The target, an RNA polymerase sigma-70 region 2 domain-containing protein from the Terrabacteria group, had this sequence: MNKWNYHNYEYAINENMYLVYLLVAKFKVSYQVRDDLLQAGFRGLIKAIRVFDLQKGCQFSKFAIPIILESIKIRLRSIEINEDEVVNLVTSCISAK

The starting design, an 83-residue minibinder, had this one: MSRRERLRELLRQARELRREIERRKETADSEDAIFLEDLIKALNFAMEDLRHELSSGSSSESRDTAIVSAERVLKSIRRKLRA

The site lay on the target's helices. Tyr18, Tyr21 and Leu22 offered a largely hydrophobic surface, flanked by Asn14 and Glu15 on one side and by Tyr31, Arg34, Asp35, Leu38, Gln39 and Phe42 on the other. The binder met it with its second and third helices.

Nothing was measured in a lab: every structure and outcome here was computed. Each variant was built on the best design so far, the template, and compared with it.

After S58P/T65F, predicted binding to the target improved. In the binder's third helix, Thr65 had only grazed the target's Asp35, whereas Phe65 lay against the target's Leu38 and Gln39. Loop position 58 made no lasting contact as either serine or proline. The new ring, covering a nonpolar side chain, was the likelier cause, though the substitutions were not tested apart. This variant became the template.

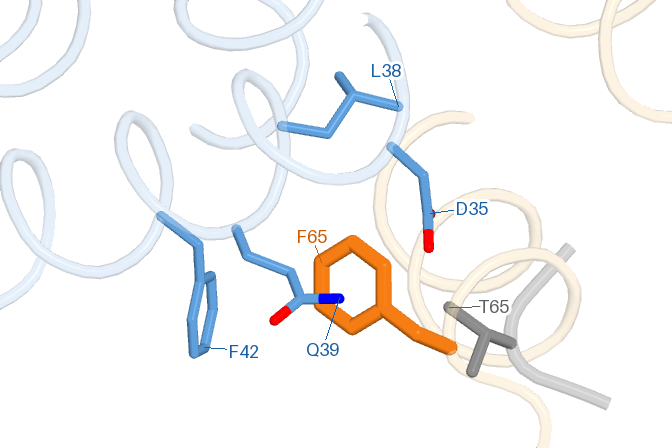
T65F, with the old side chain in gray, the new one in orange, and the target's Asp35, Leu38, Gln39 and Phe42 in blue. Each close-up shows one of several predicted models, with close polar atoms joined by dashes; a bond that most other predictions lack is treated as absent in the text.

Introducing F35N/A42G/D49H was predicted to lower binding sharply. In the binder's second helix, Phe35 had rested on the target's Tyr18, Ala42 on its Leu22, and Asp49 had paired with its Arg34. The variant could not be placed reliably, so there were no new contacts to read. Losing an aromatic ring and putting glycine in a helix were both plausible costs. The template stayed.

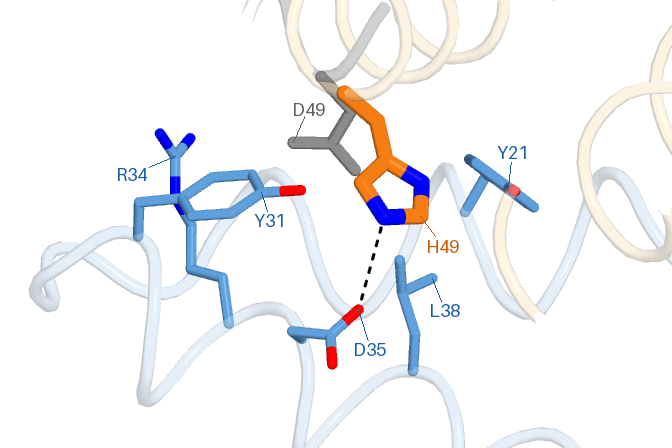
D49H, shown with the target's Tyr21, Tyr31, Arg34, Asp35 and Leu38.

With A46M/D49H, the predicted direction was steeply upward. The binder's His49 gave up the salt bridge to the target's Arg34, but hydrogen-bonded to its Asp35 and leaned on its Leu38. Histidine can offer both a polar nitrogen and a flat ring, which may have suited this mixed surface. The binder's Met46 met the target's Tyr21 with a longer side chain than alanine, and the binder's Phe65 now reached the target's Phe42. Both substitutions were carried forward, suggesting that His49 alone did not explain the previous drop.

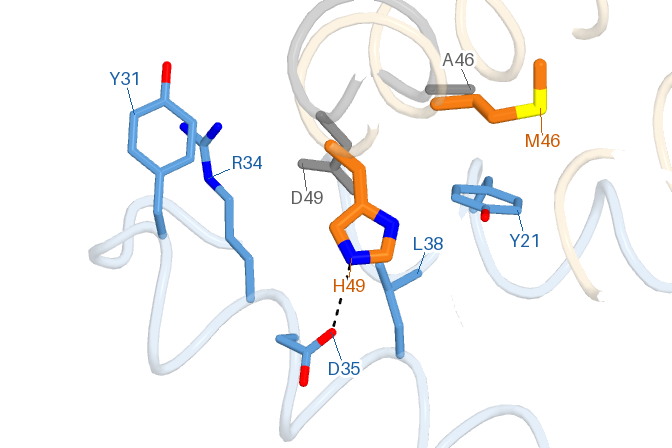
D49H and A46M, with the target's Tyr21, Tyr31, Arg34, Asp35 and Leu38.

For D38M/F65Y, predicted binding was much lower. The binder's Met38 touched the target's Leu22, as aspartate had. Its Tyr65, however, kept the target's Gln39 while losing Leu38 and Phe42. The added hydroxyl may have been hard to accommodate against those nonpolar side chains. Neither substitution was kept.

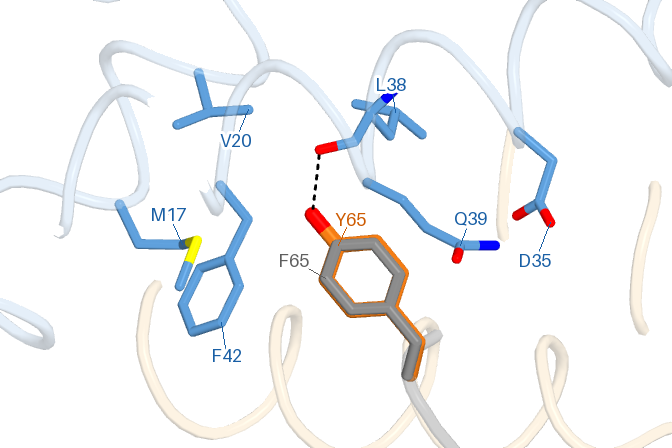
F65Y, with target residues including Met17, Leu38, Gln39 and Phe42.

After K41E/S62P/F65V, modelled binding was greatly reduced. The binder's Glu41 gained a salt bridge to the target's Lys26, but its Val65 only brushed the target's Phe42 and no longer covered Leu38 or Gln39. Valine was probably too short. Proline at binder position 62 lost a faint contact and may also have disturbed the third helix. The template was unchanged.

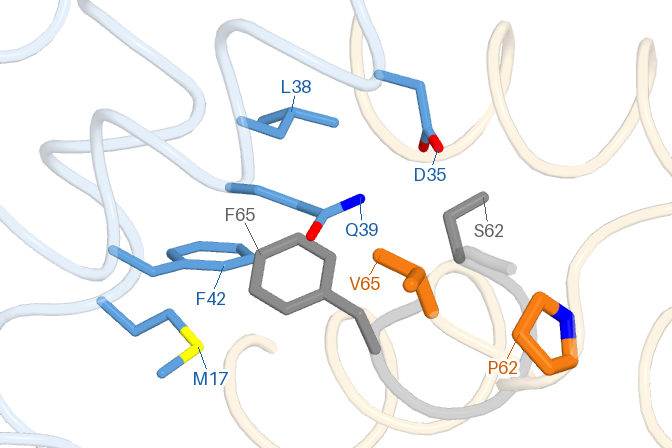
F65V and S62P, with target residues including Leu38, Gln39 and Phe42.

Introducing E48S/S76D was expected to lower binding considerably. The binder's Ser48 picked up a hydrogen bond to the target's Arg34. In the third helix, though, Ser76 had bonded to the backbone of the target's Asn14, and Asp76 lost that bond while bringing a negative charge close to the target's Glu15. Repulsion was a reasonable suspect, and the variant was set aside.

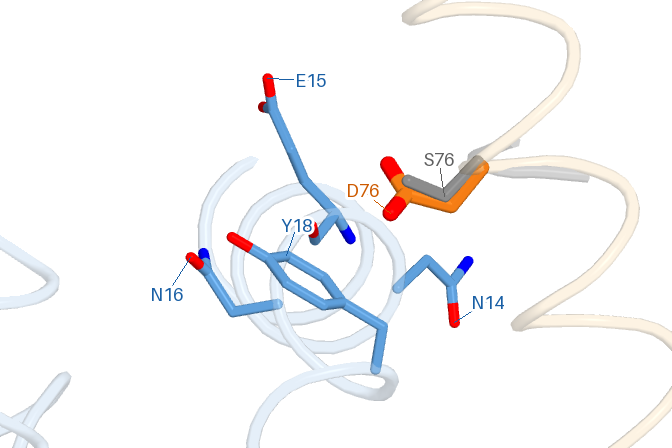
S76D, with the target's Asn14, Glu15, Asn16 and Tyr18.

With D38E/E48T, predicted binding moved in neither direction to speak of. The binder's Glu38 lay on the target's Leu22 much as aspartate had, and its Thr48, like the glutamate before it, hardly met the target's Arg34. Similar contacts gave a similar result, and the template stood.

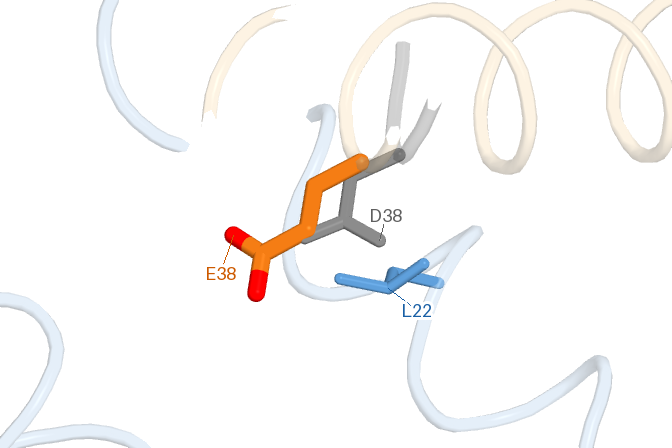
D38E, with the target's Leu22.

For S76H/K80M, computed binding was far lower. The binder's His76 made new contacts, including hydrogen bonds to the target's Glu15. But the binder's Lys80 had formed a salt bridge with that glutamate and rested on the target's Tyr18, while Met80 held on to nothing. The lost charge pair, or extra bulk at position 76, may have outweighed the gains. Both substitutions were dropped.

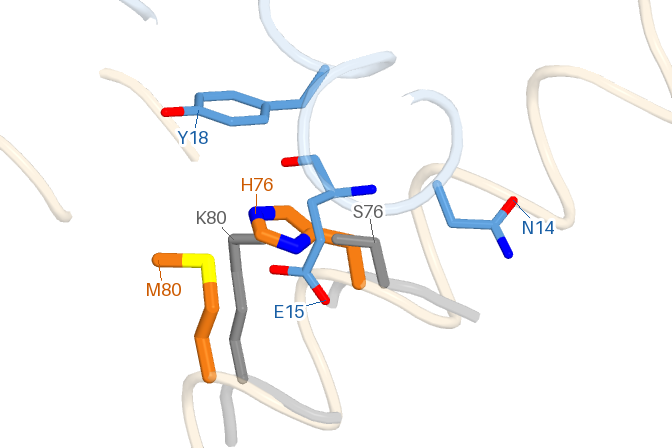
S76H and K80M, with the target's Asn14, Glu15 and Tyr18.

After F45I/R72K, predicted binding was reduced. The binder's Phe45 had spanned the target's Tyr21, Val24, Ala25, Arg34 and Leu38, and isoleucine let go of Val24 and Leu38. In the third helix, Lys72 kept arginine's hydrogen bond to the target's Asn14 but lost Ile13 and Met17. Contact shrank at both positions, so the cost could not be assigned to either. The template remained.

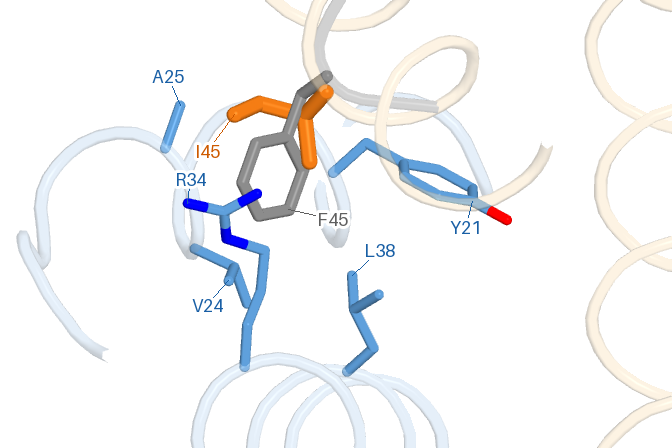
F45I, with the target's Tyr21, Val24, Ala25, Arg34 and Leu38.

Introducing A42V/V73M/R79M was predicted to lower binding substantially. The binder's Val42 shifted from the target's Tyr18 to Tyr21 and Leu22. Its Met73 kept only Tyr21, where valine had also touched Met17 and Tyr18, and its Met79 could not form arginine's salt bridge to the target's Glu15. Larger side chains may have pushed the helices away from Tyr18, compounding the lost charge. None was kept.

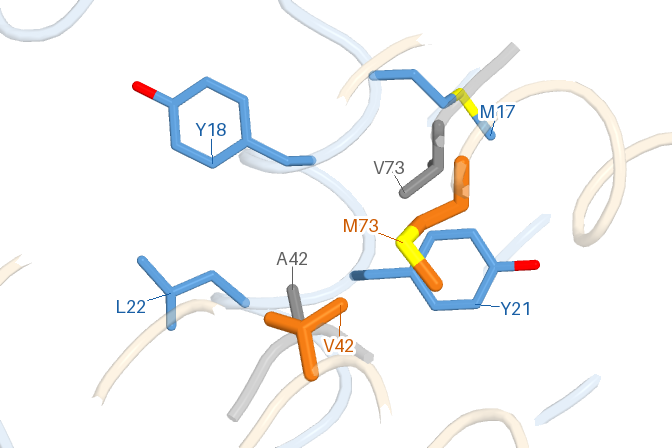
V73M and A42V, with the target's Met17, Tyr18, Tyr21 and Leu22.

With E48L/H52E, the predicted direction was upward. In the binder's second helix, Glu52 kept histidine's contact with the target's Tyr31 and added a salt bridge to Arg34, whose pairing with binder position 49 had been lost earlier. The binder's Leu48 only skimmed that arginine, as glutamate had. The new charge pair was the more evident explanation, and both substitutions entered the template.

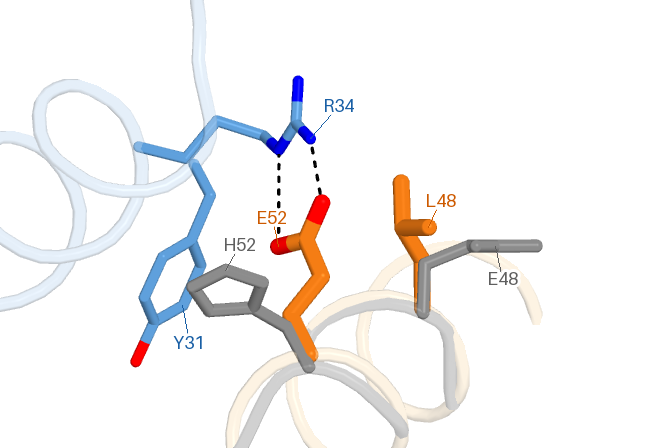
H52E and E48L, with the target's Tyr31 and Arg34.

For K41E/A42G, predicted binding was much lower. The binder's Glu41 again paired with the target's Lys26, and again the design fell. Its Gly42 lost alanine's contact with the target's Tyr18, and its Asp38 came off the target's Leu22. Glycine may have left a gap and loosened the helix, although a cost from Glu41 could not be excluded. The template stayed.

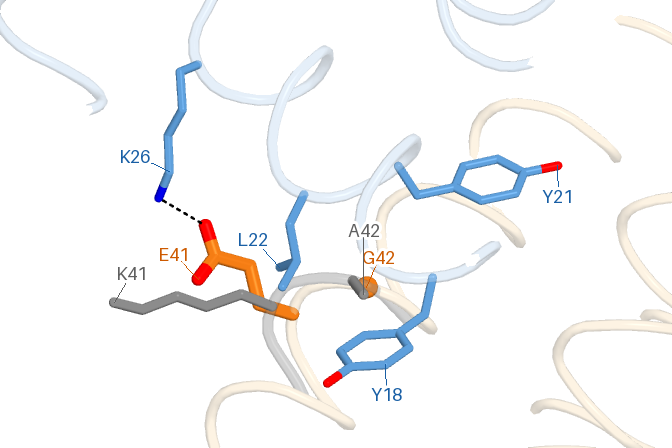
A42G and K41E, with the target's Tyr18, Tyr21, Leu22 and Lys26.

After A42L/S76K, expected binding was severely reduced. The binder's Ala42 had sat against the target's Tyr18, and its Ser76 had hydrogen-bonded to the target's Glu15. No dependable placement emerged for the variant. Lysine might seem a good partner for glutamate, but both new side chains were much larger, and crowding was a possible cause. The variant was discarded.

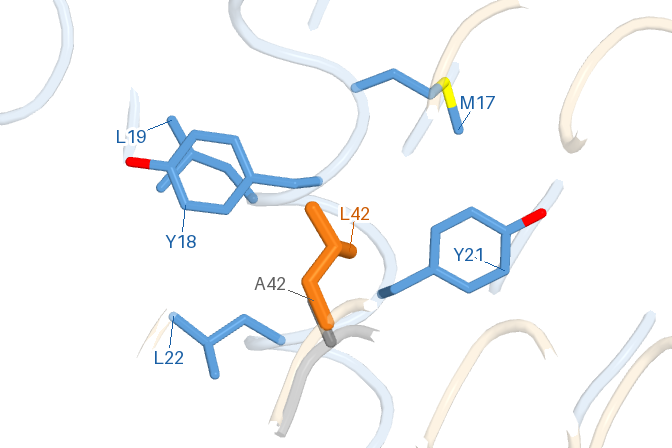
A42L, laid onto the earlier design's pose, with target residues including Tyr18, Tyr21 and Leu22.

Introducing F45G/E53S/I77Q was predicted to raise binding. The binder's Gly45 surrendered nearly all of phenylalanine's contacts, and its Gln77, like isoleucine, stayed clear of the target. Its Ser53 lost a hydrogen bond to the target's Tyr31, but removed a negative charge near the target's Asp35. Meanwhile the binder's Leu48 settled onto the target's Arg34, and its His49 and Pro58 onto Tyr31. Less repulsion and a closer fit may have paid for the missing ring, though the contacts did not fully explain the gain. This became the template.

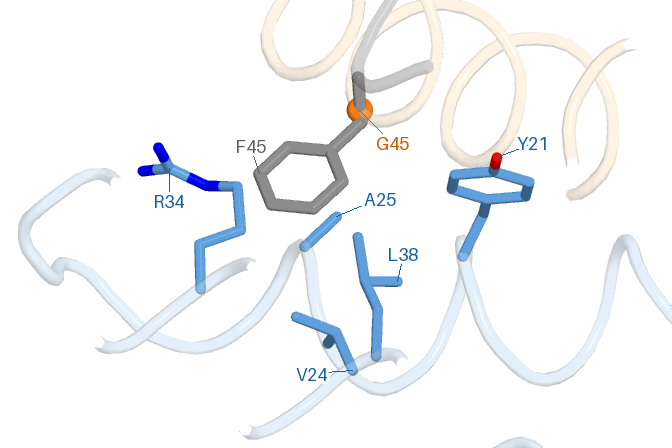
F45G, with the target's Tyr21, Val24, Ala25, Arg34 and Leu38.

With S62R/F65H, the predicted direction was sharply downward. The binder's Ser62 had hydrogen-bonded to the target's Asp35, and its Phe65 had covered the target's Leu38, Gln39 and Phe42. The variant's position on the target was too uncertain to interpret. A more polar ring on that patch, or a long arginine in serine's place, could have been responsible. Neither was kept.

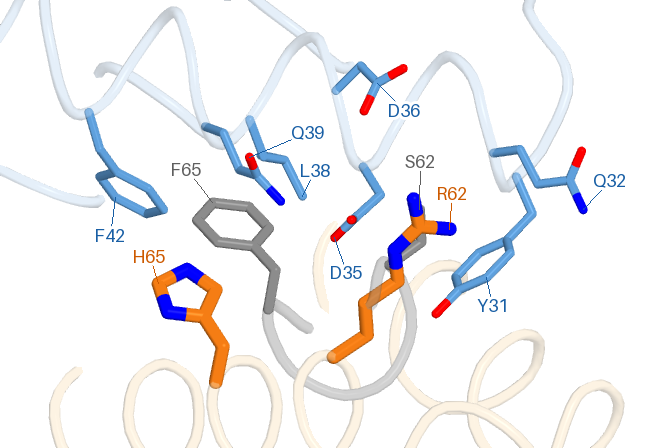
F65H and S62R, with target residues including Asp35, Leu38, Gln39 and Phe42.

For D38P/A66V/R72Y, modelled binding was far lower. The binder's Tyr72 kept arginine's packing and reached the target's Phe42, but lost the salt bridge to Glu10 and the hydrogen bond to Asn14. The binder's Val66 made only glancing contacts. Its Pro38 still touched the target's Leu22 but may have bent the second helix, and the binder's Phe35 lost the target's Tyr18. The template stood.

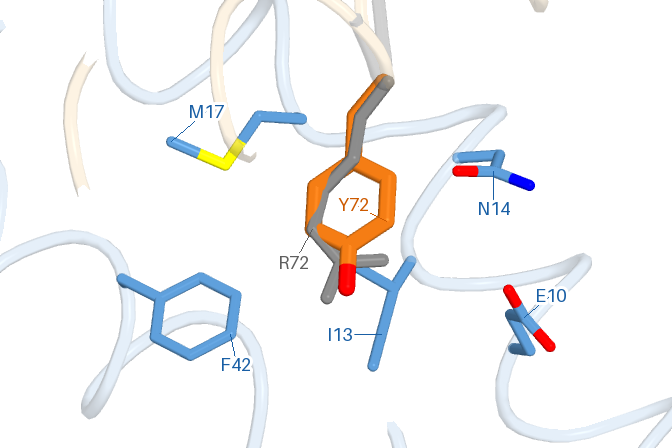
R72Y, with the target's Glu10, Ile13, Asn14, Met17 and Phe42.

The best design overall therefore carried F45G/A46M/E48L/D49H/H52E/E53S/S58P/T65F/I77Q. It was predicted to bind far better than the start, with a confidently modelled interface, and its sequence was: MSRRERLRELLRQARELRREIERRKETADSEDAIFLEDLIKALNGMMLHLRESLSSGPSSESRDFAIVSAERVLKSQRRKLRA

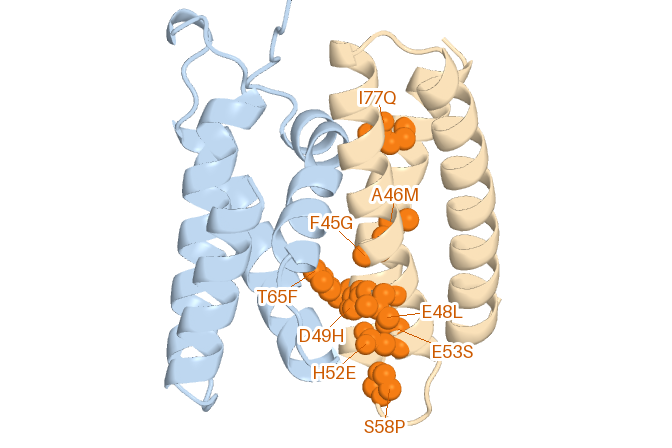
The final complex, with the target in pale blue, the binder in pale orange, and the side chains that differ from the start as orange spheres.

So what did this target want? Substitutions always came in groups, so each preference is an inference. The predictions favored a nonpolar aromatic ring, phenylalanine, at binder position 65, over the target's Leu38, Gln39 and Phe42. Around the target's Tyr18, Tyr21 and Leu22, they favored the binder's Phe35, Leu39 and Met46, with compact Ala42 and Val73. The large ring at binder position 45 appeared dispensable, at least alongside E53S/I77Q.

At the edges, they favored matching charges and hydrogen bonds. The binder's His49 and Ser62 met the target's Asp35, and its Glu52 met the target's Arg34. Its Arg72 engaged the target's Glu10 and Asn14, while Arg79, Lys80 and a small Ser76 engaged the target's Glu15.

The predictions went against variants with a smaller or more polar residue at binder position 65, glycine or extra bulk at 42, a larger residue at 76, or a lost positive charge at 72, 79 or 80. They also suggested avoiding proline within the contacting helices, and acidic side chains crowded against the target's Glu15 or Asp35.